Designing a minibinder against a haloarchaeal nitroreductase/quinone reductase family protein

The target is a nitroreductase/quinone reductase family protein from Halobacteria, and the sequence shown may be one domain of it.

Target sequence: MSRLLRSPLHPLVSDSIMLLTFTGSKTGREYTTPVGYWVKNGHLIVTTQSPWWRNLKGGQPVSMQVQGQHREGIATPHPDPEDATQYIKEFIDRHGTDATRRLGIRIRGDREPTLDELEAGVEGTVVIDIELTDDKPPVR

The starting design is a 78-residue minibinder.

Starting sequence: QRASSSSSLRRELLRALRILYPTYERIRRRMRARRAARSSSSSSSSSSDDDDDEEILKDNLRQAEIYMAQFLRFFLSQ

Modelled complex:
């Protein structure tokens, strides 16, 4: 029986979990994985520390089960740590450092972190920016 | 207010598990079917597509397990 791996990450809020379906770039097969997300300017922003993000290089079509609805979009990964830092700084400015636990990101948080501290805290994290392409209202 | 917040949090944790558990089980079944098919084949020679498929499924399974374990741990600590 496999033991669950210990993680330094503690997701706290479940209403920001969706199912993301993507196509393996080499296999051509579909894969569905749960991801945490937040909304930024009508886009869905996802973070991951798992290598499956490489299947989205160049911006790739994805589908989602989000808030009980089927949605479709283009998912573009931002593996550059500078990009991840900016996305996550915007998230922290809006939601506070305690909310970063939902994203699997470790930030110690009784004061505003410096950019260097943010970059260290987001090491290994890739941000995926999803633009919705269906004709449905924005996700709220 | 506190009692209302605790009920709301418990409800949201259960909602998350309702999303996570079926997906976790689907990934796990897909992994077990792959392992069974590989065991019934006496050949150890696999294509690079089979290795890539397994790698992605392992990533997805691990991610689902981490979320589920964290949500269950948090839920039980309430």
């Amino acid at each position: 029986m496999s033991r669950l791996l210990r993680s330094p990450l503690h997701p706290l809020v479940s209403d920001s979990i969706m199912l993301l379906t993507f196509t393996g770039s080499k296999t051509g097969r579909e894969y569905t994985t749960p991801v945490g997300y937040w909304v930024k300017n009508g886009h869905l922003i996802v973070t991951t520390q798992s290598p499956w993000w490489r299947n989205l290089k160049g911006g790739q079509p994805v589908s989602m089960q989000v808030q009980g609805q089927h949605r479709e979009g283009i998912a573009t990964p931002h593996p550059d740590p500078e990009d991840a830092t900016q996305y996550i700084k915007e998230f922290i400015d809006r939601h506070g450092t305690d909310a970063t636990r939902r994203l699997g990101i470790r930030i110690r948080g009784d004061r505003e972190p410096t950019l260097d501290e943010l970059e260290a805290g987001v090491e290994g994290t890739v941000v995926i920016d999803i633009e919705l392409t269906d004709d449905k209202p924005p996700v709220r | 207010q506190r009692a209302s917040s605790s009920s709301s949090l418990r409800r949201e944790l259960l909602r998350a598990l309702r999303i996570l558990y079926p997906t976790y089980e689907r990934i796990r079944r897909r992994m077990r079917a792959r392992r069974a098919a590989r065991s019934s084949s006496s050949s150890s020679s696999s294509s690079s597509d089979d290795d890539d498929d397994e790698e992605i499924l392992k990533d997805n399974l691990r991610q689902a397990e981490i979320y589920m374990a964290q949500f269950l741990r948090f839920f039980l600590s309430q």

How does this design sit? Two binder helices lie against target strands running from Ile17 to Gly24 and from Arg29 to Gly36, and against the loops around Pro11 and Lys26. On helix 1, the binder's Ile19, Leu20 and Thr23 pack on target residues Ile17, Leu19 and Pro34. On helix 2, the binder's Asp53 pairs with the target's Arg29, Ile56 and Leu57 lie on its Tyr31, and Tyr67 lies on its Pro34. Structures and outcomes alike are computed, not measured: each change in binding is read from how a structure prediction model rates the variant's interface. Whether any of these designs really binds is unknown.

1. What happens with p.Leu13Ile, a swap between two greasy residues of equal size near the start of helix 1?
Result: The swap is predicted to be helpful, and the mutant becomes the incumbent. Leu13 only grazes the target's Leu12, and Ile13 only grazes its Val13, so the position itself explains little. The pose shifts, and neighboring binder residues gain contacts: Leu9 with the target's His10, and Glu12 and Arg15 with its Ser14. Those gains may contribute, though the binder's Phe71 and Phe74 lose contacts with the target's Pro11 and Leu12.

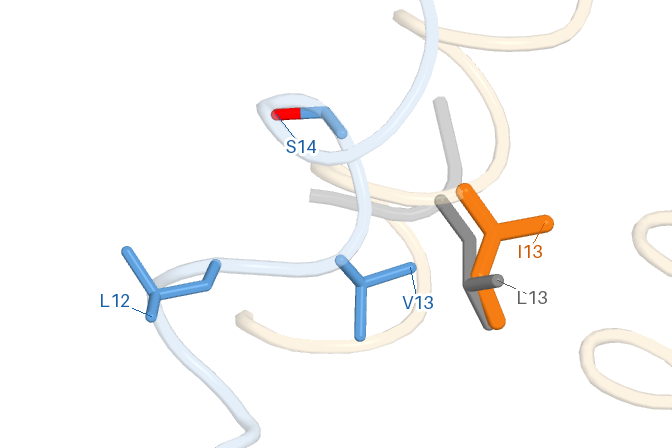
Close-up of p.Leu13Ile, with the old side chain gray, the new one orange, and the target's Leu12, Val13 and Ser14 blue. Only one of the repeated predictions is pictured each time, with dashes for its possible hydrogen bonds; some don't hold up in repeat predictions, and the text doesn't count them.

2. Can p.Asp53Glu, on helix 2, lengthen an acidic side chain while keeping its charge?
Result: Predicted binding is reduced, and the incumbent stays. Asp53 packs on the target's Arg29 and Tyr31 and hydrogen-bonds to Tyr31. Glu53 keeps that hydrogen bond and forms a salt bridge with Arg29, so the local contacts do not explain the loss. Elsewhere, the binder's Gln63 gives up hydrogen bonds to the target's Thr33, Pro34 and Thr48.

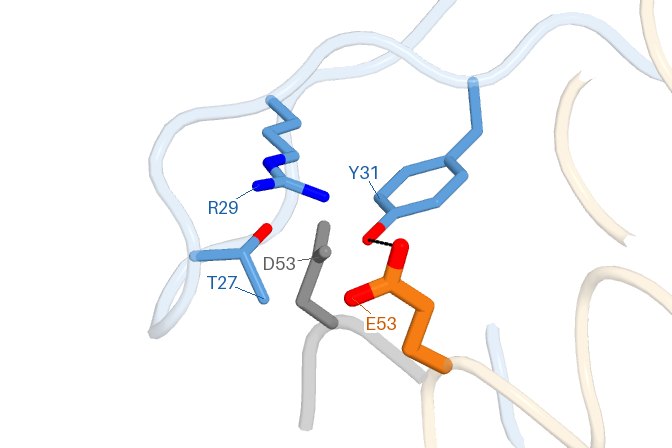
Close-up of p.Asp53Glu beside the target's Thr27, Arg29 and Tyr31.

3. What does p.Arg30Gln do, removing a positive charge toward the end of helix 1?
Result: The swap is predicted to be harmless; it is not carried forward. Arg30 hydrogen-bonds to the backbone of the target's Glu30 and packs on its Tyr31, while Gln30 holds no steady contact. Those contacts seem to add little on balance, perhaps because an arginine here lies in a region that already contains the target's positive Arg29.

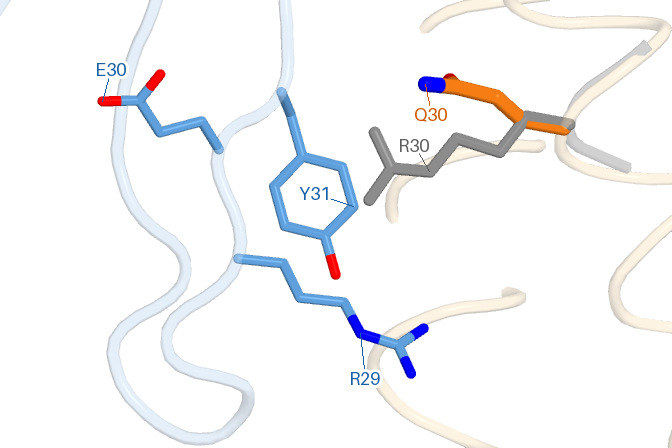
Close-up of p.Arg30Gln beside the target's Arg29, Glu30 and Tyr31.

4. What if two small alanines grow at once, p.Ala16Val on helix 1 and p.Ala64Ile on helix 2?
Result: Predicted binding is unchanged, and the incumbent stays. Ala16 packs on the target's Ser14, whereas Val16 just brushes its Ile17. Both Ala64 and Ile64 pack on the target's Pro34. The pose shifts, with contacts won and lost elsewhere, so the added bulk appears to bring no net gain. The pair does not show what either swap does alone.

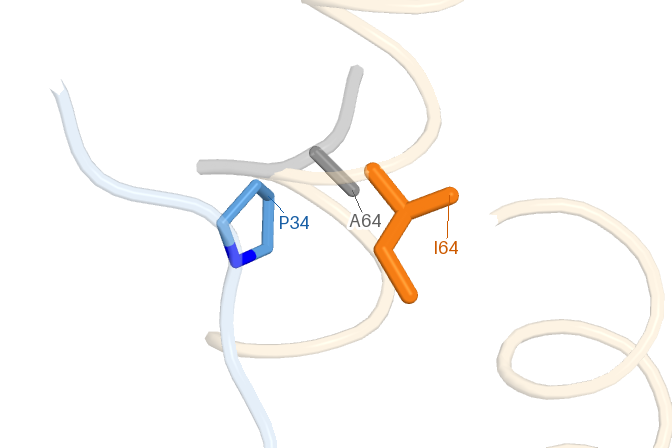
Close-up of p.Ala64Ile, one of the two swaps, beside the target's Pro34.

5. How does position 53 on helix 2 respond to p.Asp53Ser, which is smaller and uncharged?
Result: The swap is predicted to be harmful, so the incumbent remains. Asp53 touches the target's Arg29 and Tyr31 and hydrogen-bonds to Tyr31; Ser53 keeps only the packing on Tyr31. Losing a negative charge beside Arg29 is a likely cost. Charge cannot be the whole story, since Glu53 keeps it and is also predicted to be worse.

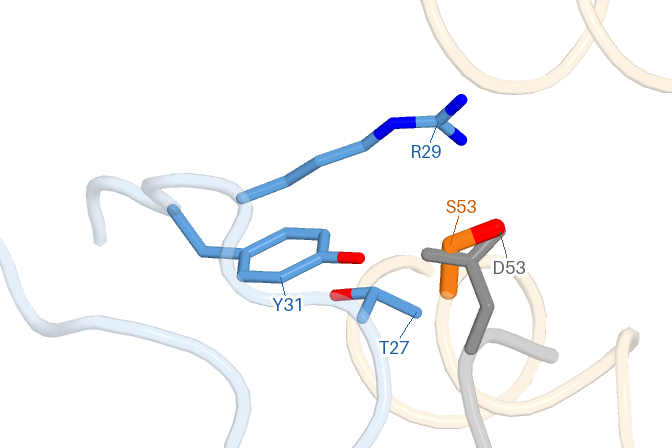
Close-up of p.Asp53Ser beside the target's Thr27, Arg29 and Tyr31.

6. Can p.Ile56Glu put a charged residue in place of a greasy one in the middle of helix 2?
Result: Predicted binding is unchanged, and the swap is not kept. Ile56 packs on the target's Phe22 and Tyr31. Glu56 still packs on both and adds a hydrogen bond to the target's Asn55, which may offset the cost of placing a charge beside aromatic rings. The pose also shifts, and the binder's Glu12 trades its hydrogen bond to the target's Ser14 for a salt bridge with Arg102.

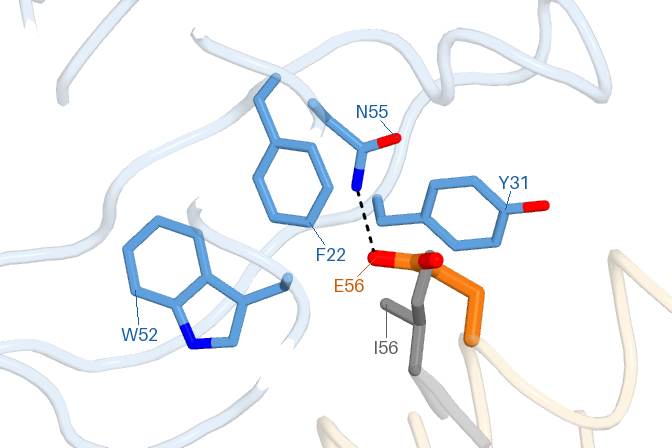
Close-up of p.Ile56Glu beside the target's Phe22, Tyr31, Trp52 and Asn55.

7. What follows from p.Glu12Tyr on helix 1 together with p.Leu57Val on helix 2?
Result: The pair is predicted to be very harmful, and the incumbent stays. Glu12 hydrogen-bonds to the target's Ser14 and Leu57 packs on its Tyr31. The mutant has no reliably predicted placement, so its new contacts cannot be read. Valine is smaller than leucine and may cover Tyr31 less well, but this mutant alone cannot separate the two swaps.

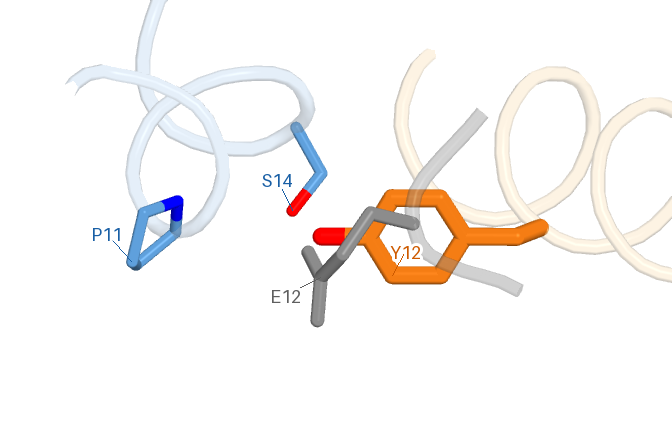
Close-up of p.Glu12Tyr, with the mutant laid onto the earlier design's pose, beside the target's Pro11 and Ser14.

8. What do p.Arg15Ile on helix 1 and p.Tyr67Glu on helix 2 do together?
Result: Predicted binding is reduced, leaving the incumbent in place. Arg15 packs on the target's Ser14; Ile15 holds nothing steadily. Tyr67 packs on the target's Ile17, Pro34 and Val35 and hydrogen-bonds to the backbone of Gly36. Glu67 keeps that hydrogen bond and Val35 but loses Ile17 and Pro34. Trading an aromatic ring for a charge on this greasy patch is a plausible cause, though the swaps are not separated here.

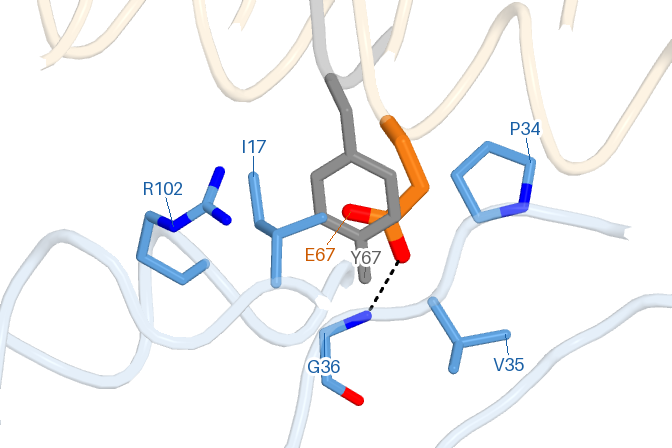
Close-up of p.Tyr67Glu, one of the two swaps, beside the target's Ile17, Pro34, Val35, Gly36 and Arg102.

9. Does p.Ser5Thr, a one-methyl enlargement near the binder's first residues, matter?
Result: The swap is predicted to be harmless, and the incumbent is retained. Neither Ser5 nor Thr5 has a steady contact with the target. A small change away from the interface would be expected to do little.

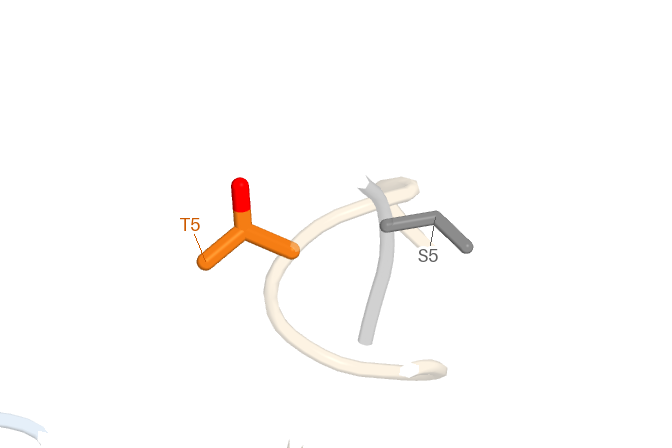
Close-up of p.Ser5Thr, with no target residue close enough to be drawn.

10. What does p.Tyr67Asn do on helix 2, replacing a large ring with a small polar side chain?
Result: Predicted binding is greatly reduced, and the incumbent stays. Tyr67 packs on the target's Ile17, Pro34 and Val35 and hydrogen-bonds to the backbone of Gly36. With Asn67 the model no longer settles on a trustworthy pose, so no replacement contacts can be described. Asparagine is probably too small and polar to cover this greasy patch.

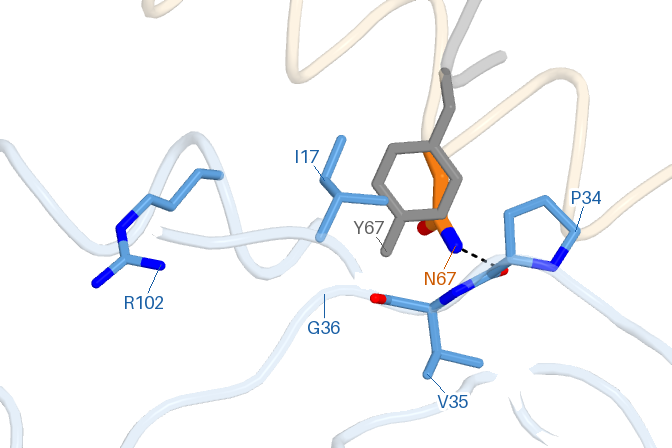
Close-up of p.Tyr67Asn beside the target's Ile17, Pro34, Val35, Gly36 and Arg102.

11. What does p.Glu12Tyr do on helix 1 when Leu57 is left alone?
Result: The swap is predicted to be harmless, and it is not carried forward. Glu12 packs on the target's Ser14 and hydrogen-bonds to it. Tyr12 keeps that hydrogen bond, adds one to the backbone of Pro11, and packs on Asp15 and Ser16, all in the target. Being both large and polar, tyrosine seems able to replace the acid in a shifted pose. The earlier failure therefore points to p.Leu57Val or to the combination.

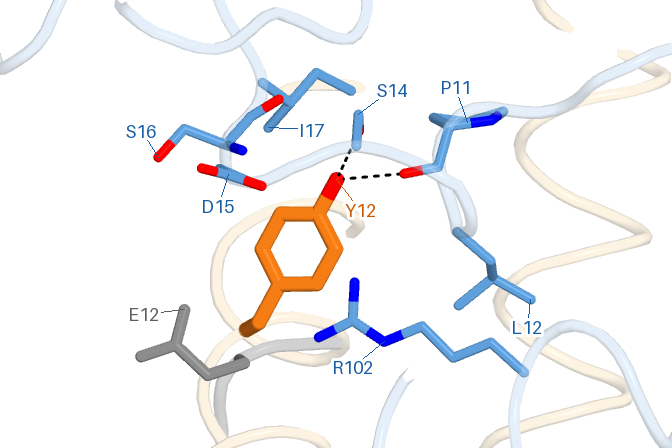
Close-up of p.Glu12Tyr, with the old binder laid onto the new pose, beside the target's Pro11, Leu12, Ser14, Asp15, Ser16, Ile17 and Arg102.

12. Is there room for p.Ile19Trp, a much larger greasy side chain in helix 1?
Result: Predicted binding is unchanged, so the incumbent stays. Ile19 packs on the target's Leu19, and Trp19 reaches Ile17, Met18 and Leu19. The extra coverage may be offset by losses elsewhere as the pose shifts, including the binder's Gln63 hydrogen bonds to the target's Thr33 and Pro34.

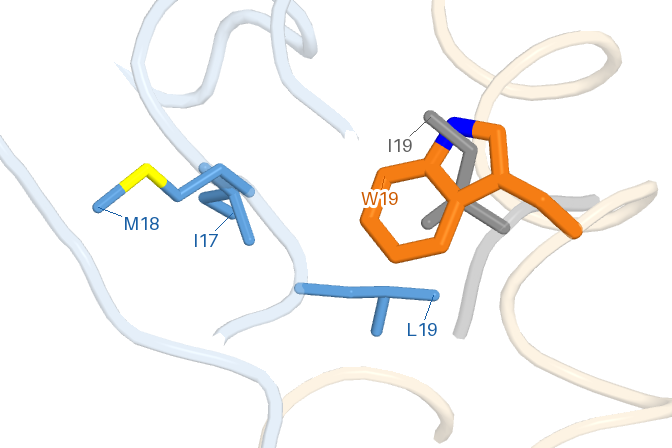
Close-up of p.Ile19Trp beside the target's Ile17, Met18 and Leu19.

13. What does p.Asp59Ser do, removing a negative charge from helix 2?
Result: The swap is predicted to be harmless, but the incumbent is kept. Asp59 packs on the target's Ser50 and Pro51; Ser59 keeps Pro51 alone. With no charged partner for Asp59 among these contacts, the charge may matter little here.

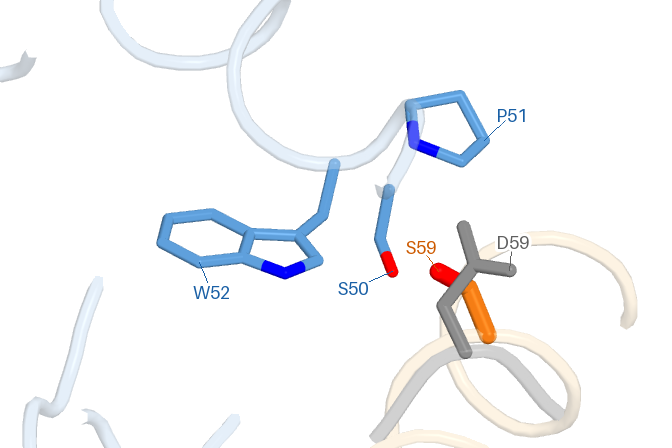
Close-up of p.Asp59Ser beside the target's Ser50, Pro51 and Trp52.

14. What does p.Arg15Val do, turning a long charged side chain on helix 1 into a short greasy one?
Result: Predicted binding is unchanged, and the incumbent stays. Arg15 and Val15 both pack on the target's Ser14. The binder's Glu12 loses its hydrogen bond to Ser14 but packs on the target's Leu12. The arginine's charge has no recorded partner on the target, which may be why losing it costs nothing.

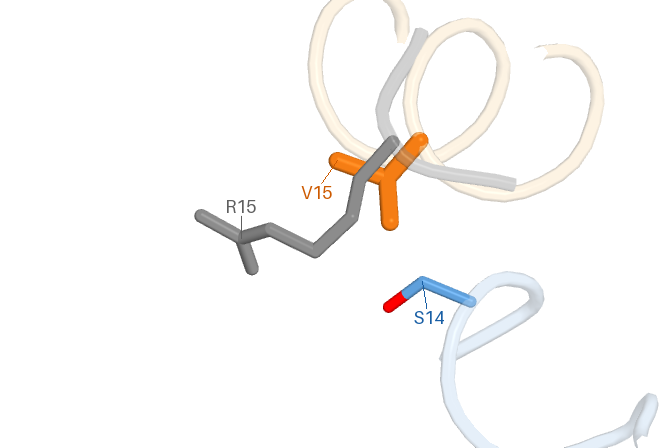
Close-up of p.Arg15Val beside the target's Ser14.

15. And p.Arg15Ser, small and polar at the same place?
Result: The swap is predicted to be harmless; the incumbent is unchanged. Arg15 packs on the target's Ser14, which Ser15 scarcely reaches, and the binder's Leu9 loses its contact with the target's His10. Position 15 appears to sit at a forgiving edge of the interface.

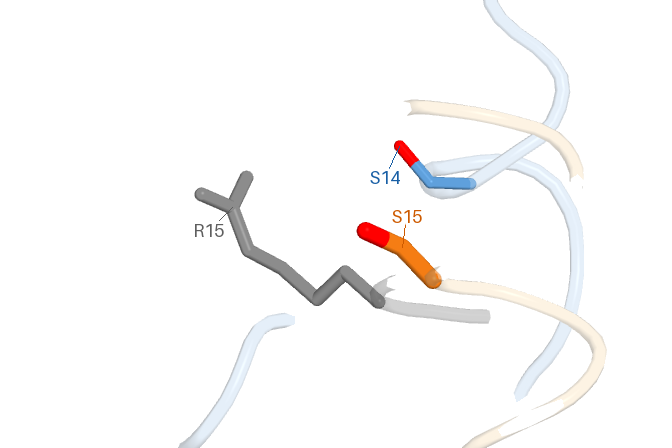
Close-up of p.Arg15Ser beside the target's Ser14.

16. What does p.Phe74Gln do near the end of helix 2, replacing a greasy ring with a polar side chain?
Result: Predicted binding is improved, and this mutant becomes the incumbent. Phe74 has no steady contact in the previous incumbent, and Gln74 only grazes the target's His10. A polar residue may suit a poorly covered position better than an idle ring. Nearby, the binder's Asp59 gains hydrogen bonds to the target's Ser50 and Trp52, while Gln63 loses several.

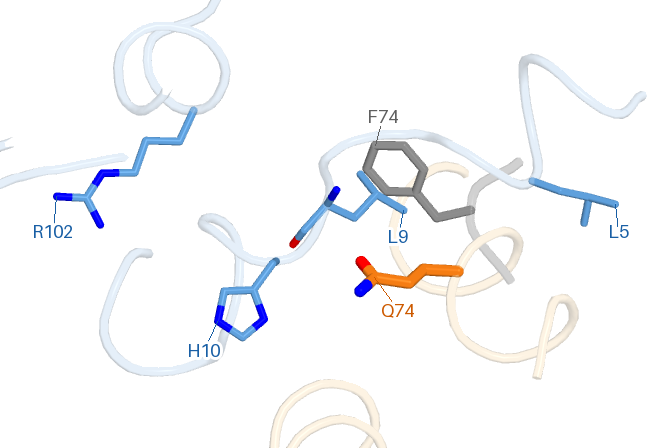
Close-up of p.Phe74Gln beside the target's Leu5, Leu9, His10 and Arg102.

17. What do p.Asp49Ala and p.Asp52Glu do together at the start of helix 2?
Result: The pair is predicted to be helpful, and both swaps enter the incumbent. Asp49 and Asp52 merely skim the target's Lys26 and Thr27. Ala49 packs on both residues. Glu52 packs on Gly24, Lys26 and Thr27 and hydrogen-bonds along the Ser25 to Thr27 loop. A longer acid near the positive Lys26 is a plausible benefit, but credit cannot be divided between the swaps.

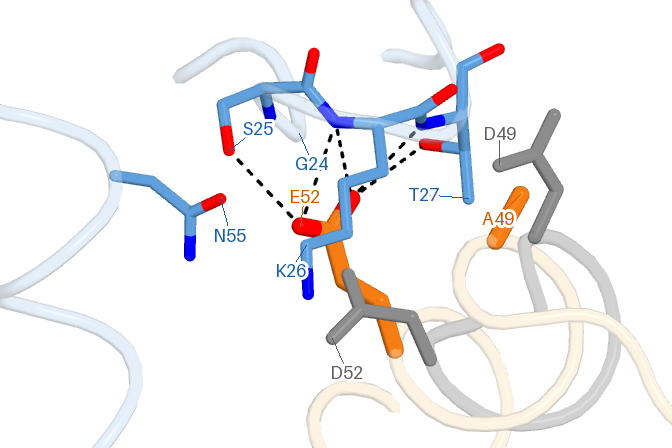
Close-up of p.Asp49Ala and p.Asp52Glu beside the target's Gly24, Ser25, Lys26, Thr27 and Asn55.

18. What does p.Tyr67Phe do, keeping the ring on helix 2 but removing its hydroxyl?
Result: The swap is predicted to be harmless, and the incumbent stays. Tyr67 and Phe67 both pack on the target's Ile17, Pro34 and Val35; only the hydrogen bond to the backbone of Gly36 disappears. The ring therefore seems to matter more than the hydroxyl.

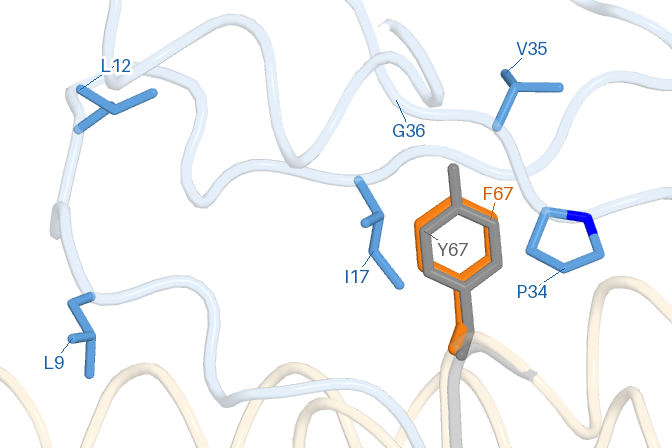
Close-up of p.Tyr67Phe beside the target's Leu9, Leu12, Ile17, Pro34, Val35 and Gly36.

Which design is best overall? It is the one carrying p.Leu13Ile, p.Phe74Gln, p.Asp49Ala and p.Asp52Glu, with predicted binding far better than the start.

Final sequence: QRASSSSSLRREILRALRILYPTYERIRRRMRARRAARSSSSSSSSSSADDEDEEILKDNLRQAEIYMAQFLRQFLSQ

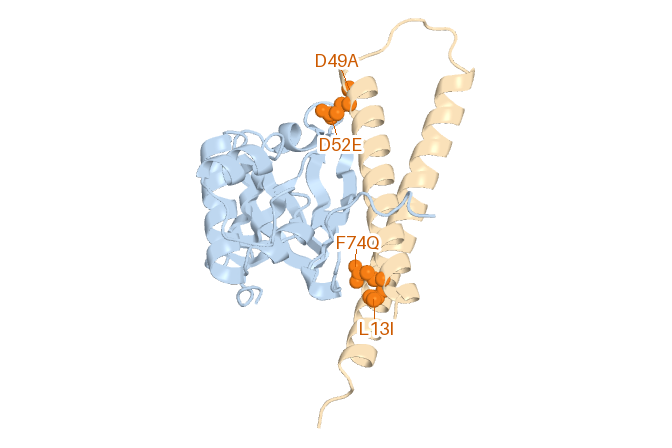
The whole final complex, with the target pale blue, the binder pale orange, and the side chains that differ from the start shown as orange spheres.

What does this target want from a binder? The predictions favor an aromatic side chain at binder position 67, over the target's Ile17, Pro34 and Val35: phenylalanine serves as well as tyrosine, asparagine fares very badly, and glutamate does poorly in a pair. They favor aspartate at position 53, near the target's Arg29 and Tyr31, over both serine and the longer glutamate. Near the target's Lys26 loop, they favor glutamate at 52 with alanine at 49, tested only together. Leucine at 57, on the target's Tyr31, is best kept, since valine appears only in a failed pair. Isoleucine at 13 and glutamine at 74 are also favored, though their own contacts are thin. Positions 12, 15, 19, 30, 56 and 59 tolerate the single swaps tried, so they offer room for other needs. The main things to avoid are losing the ring at 67, altering the acid at 53, and leaving a greasy ring idle at 74.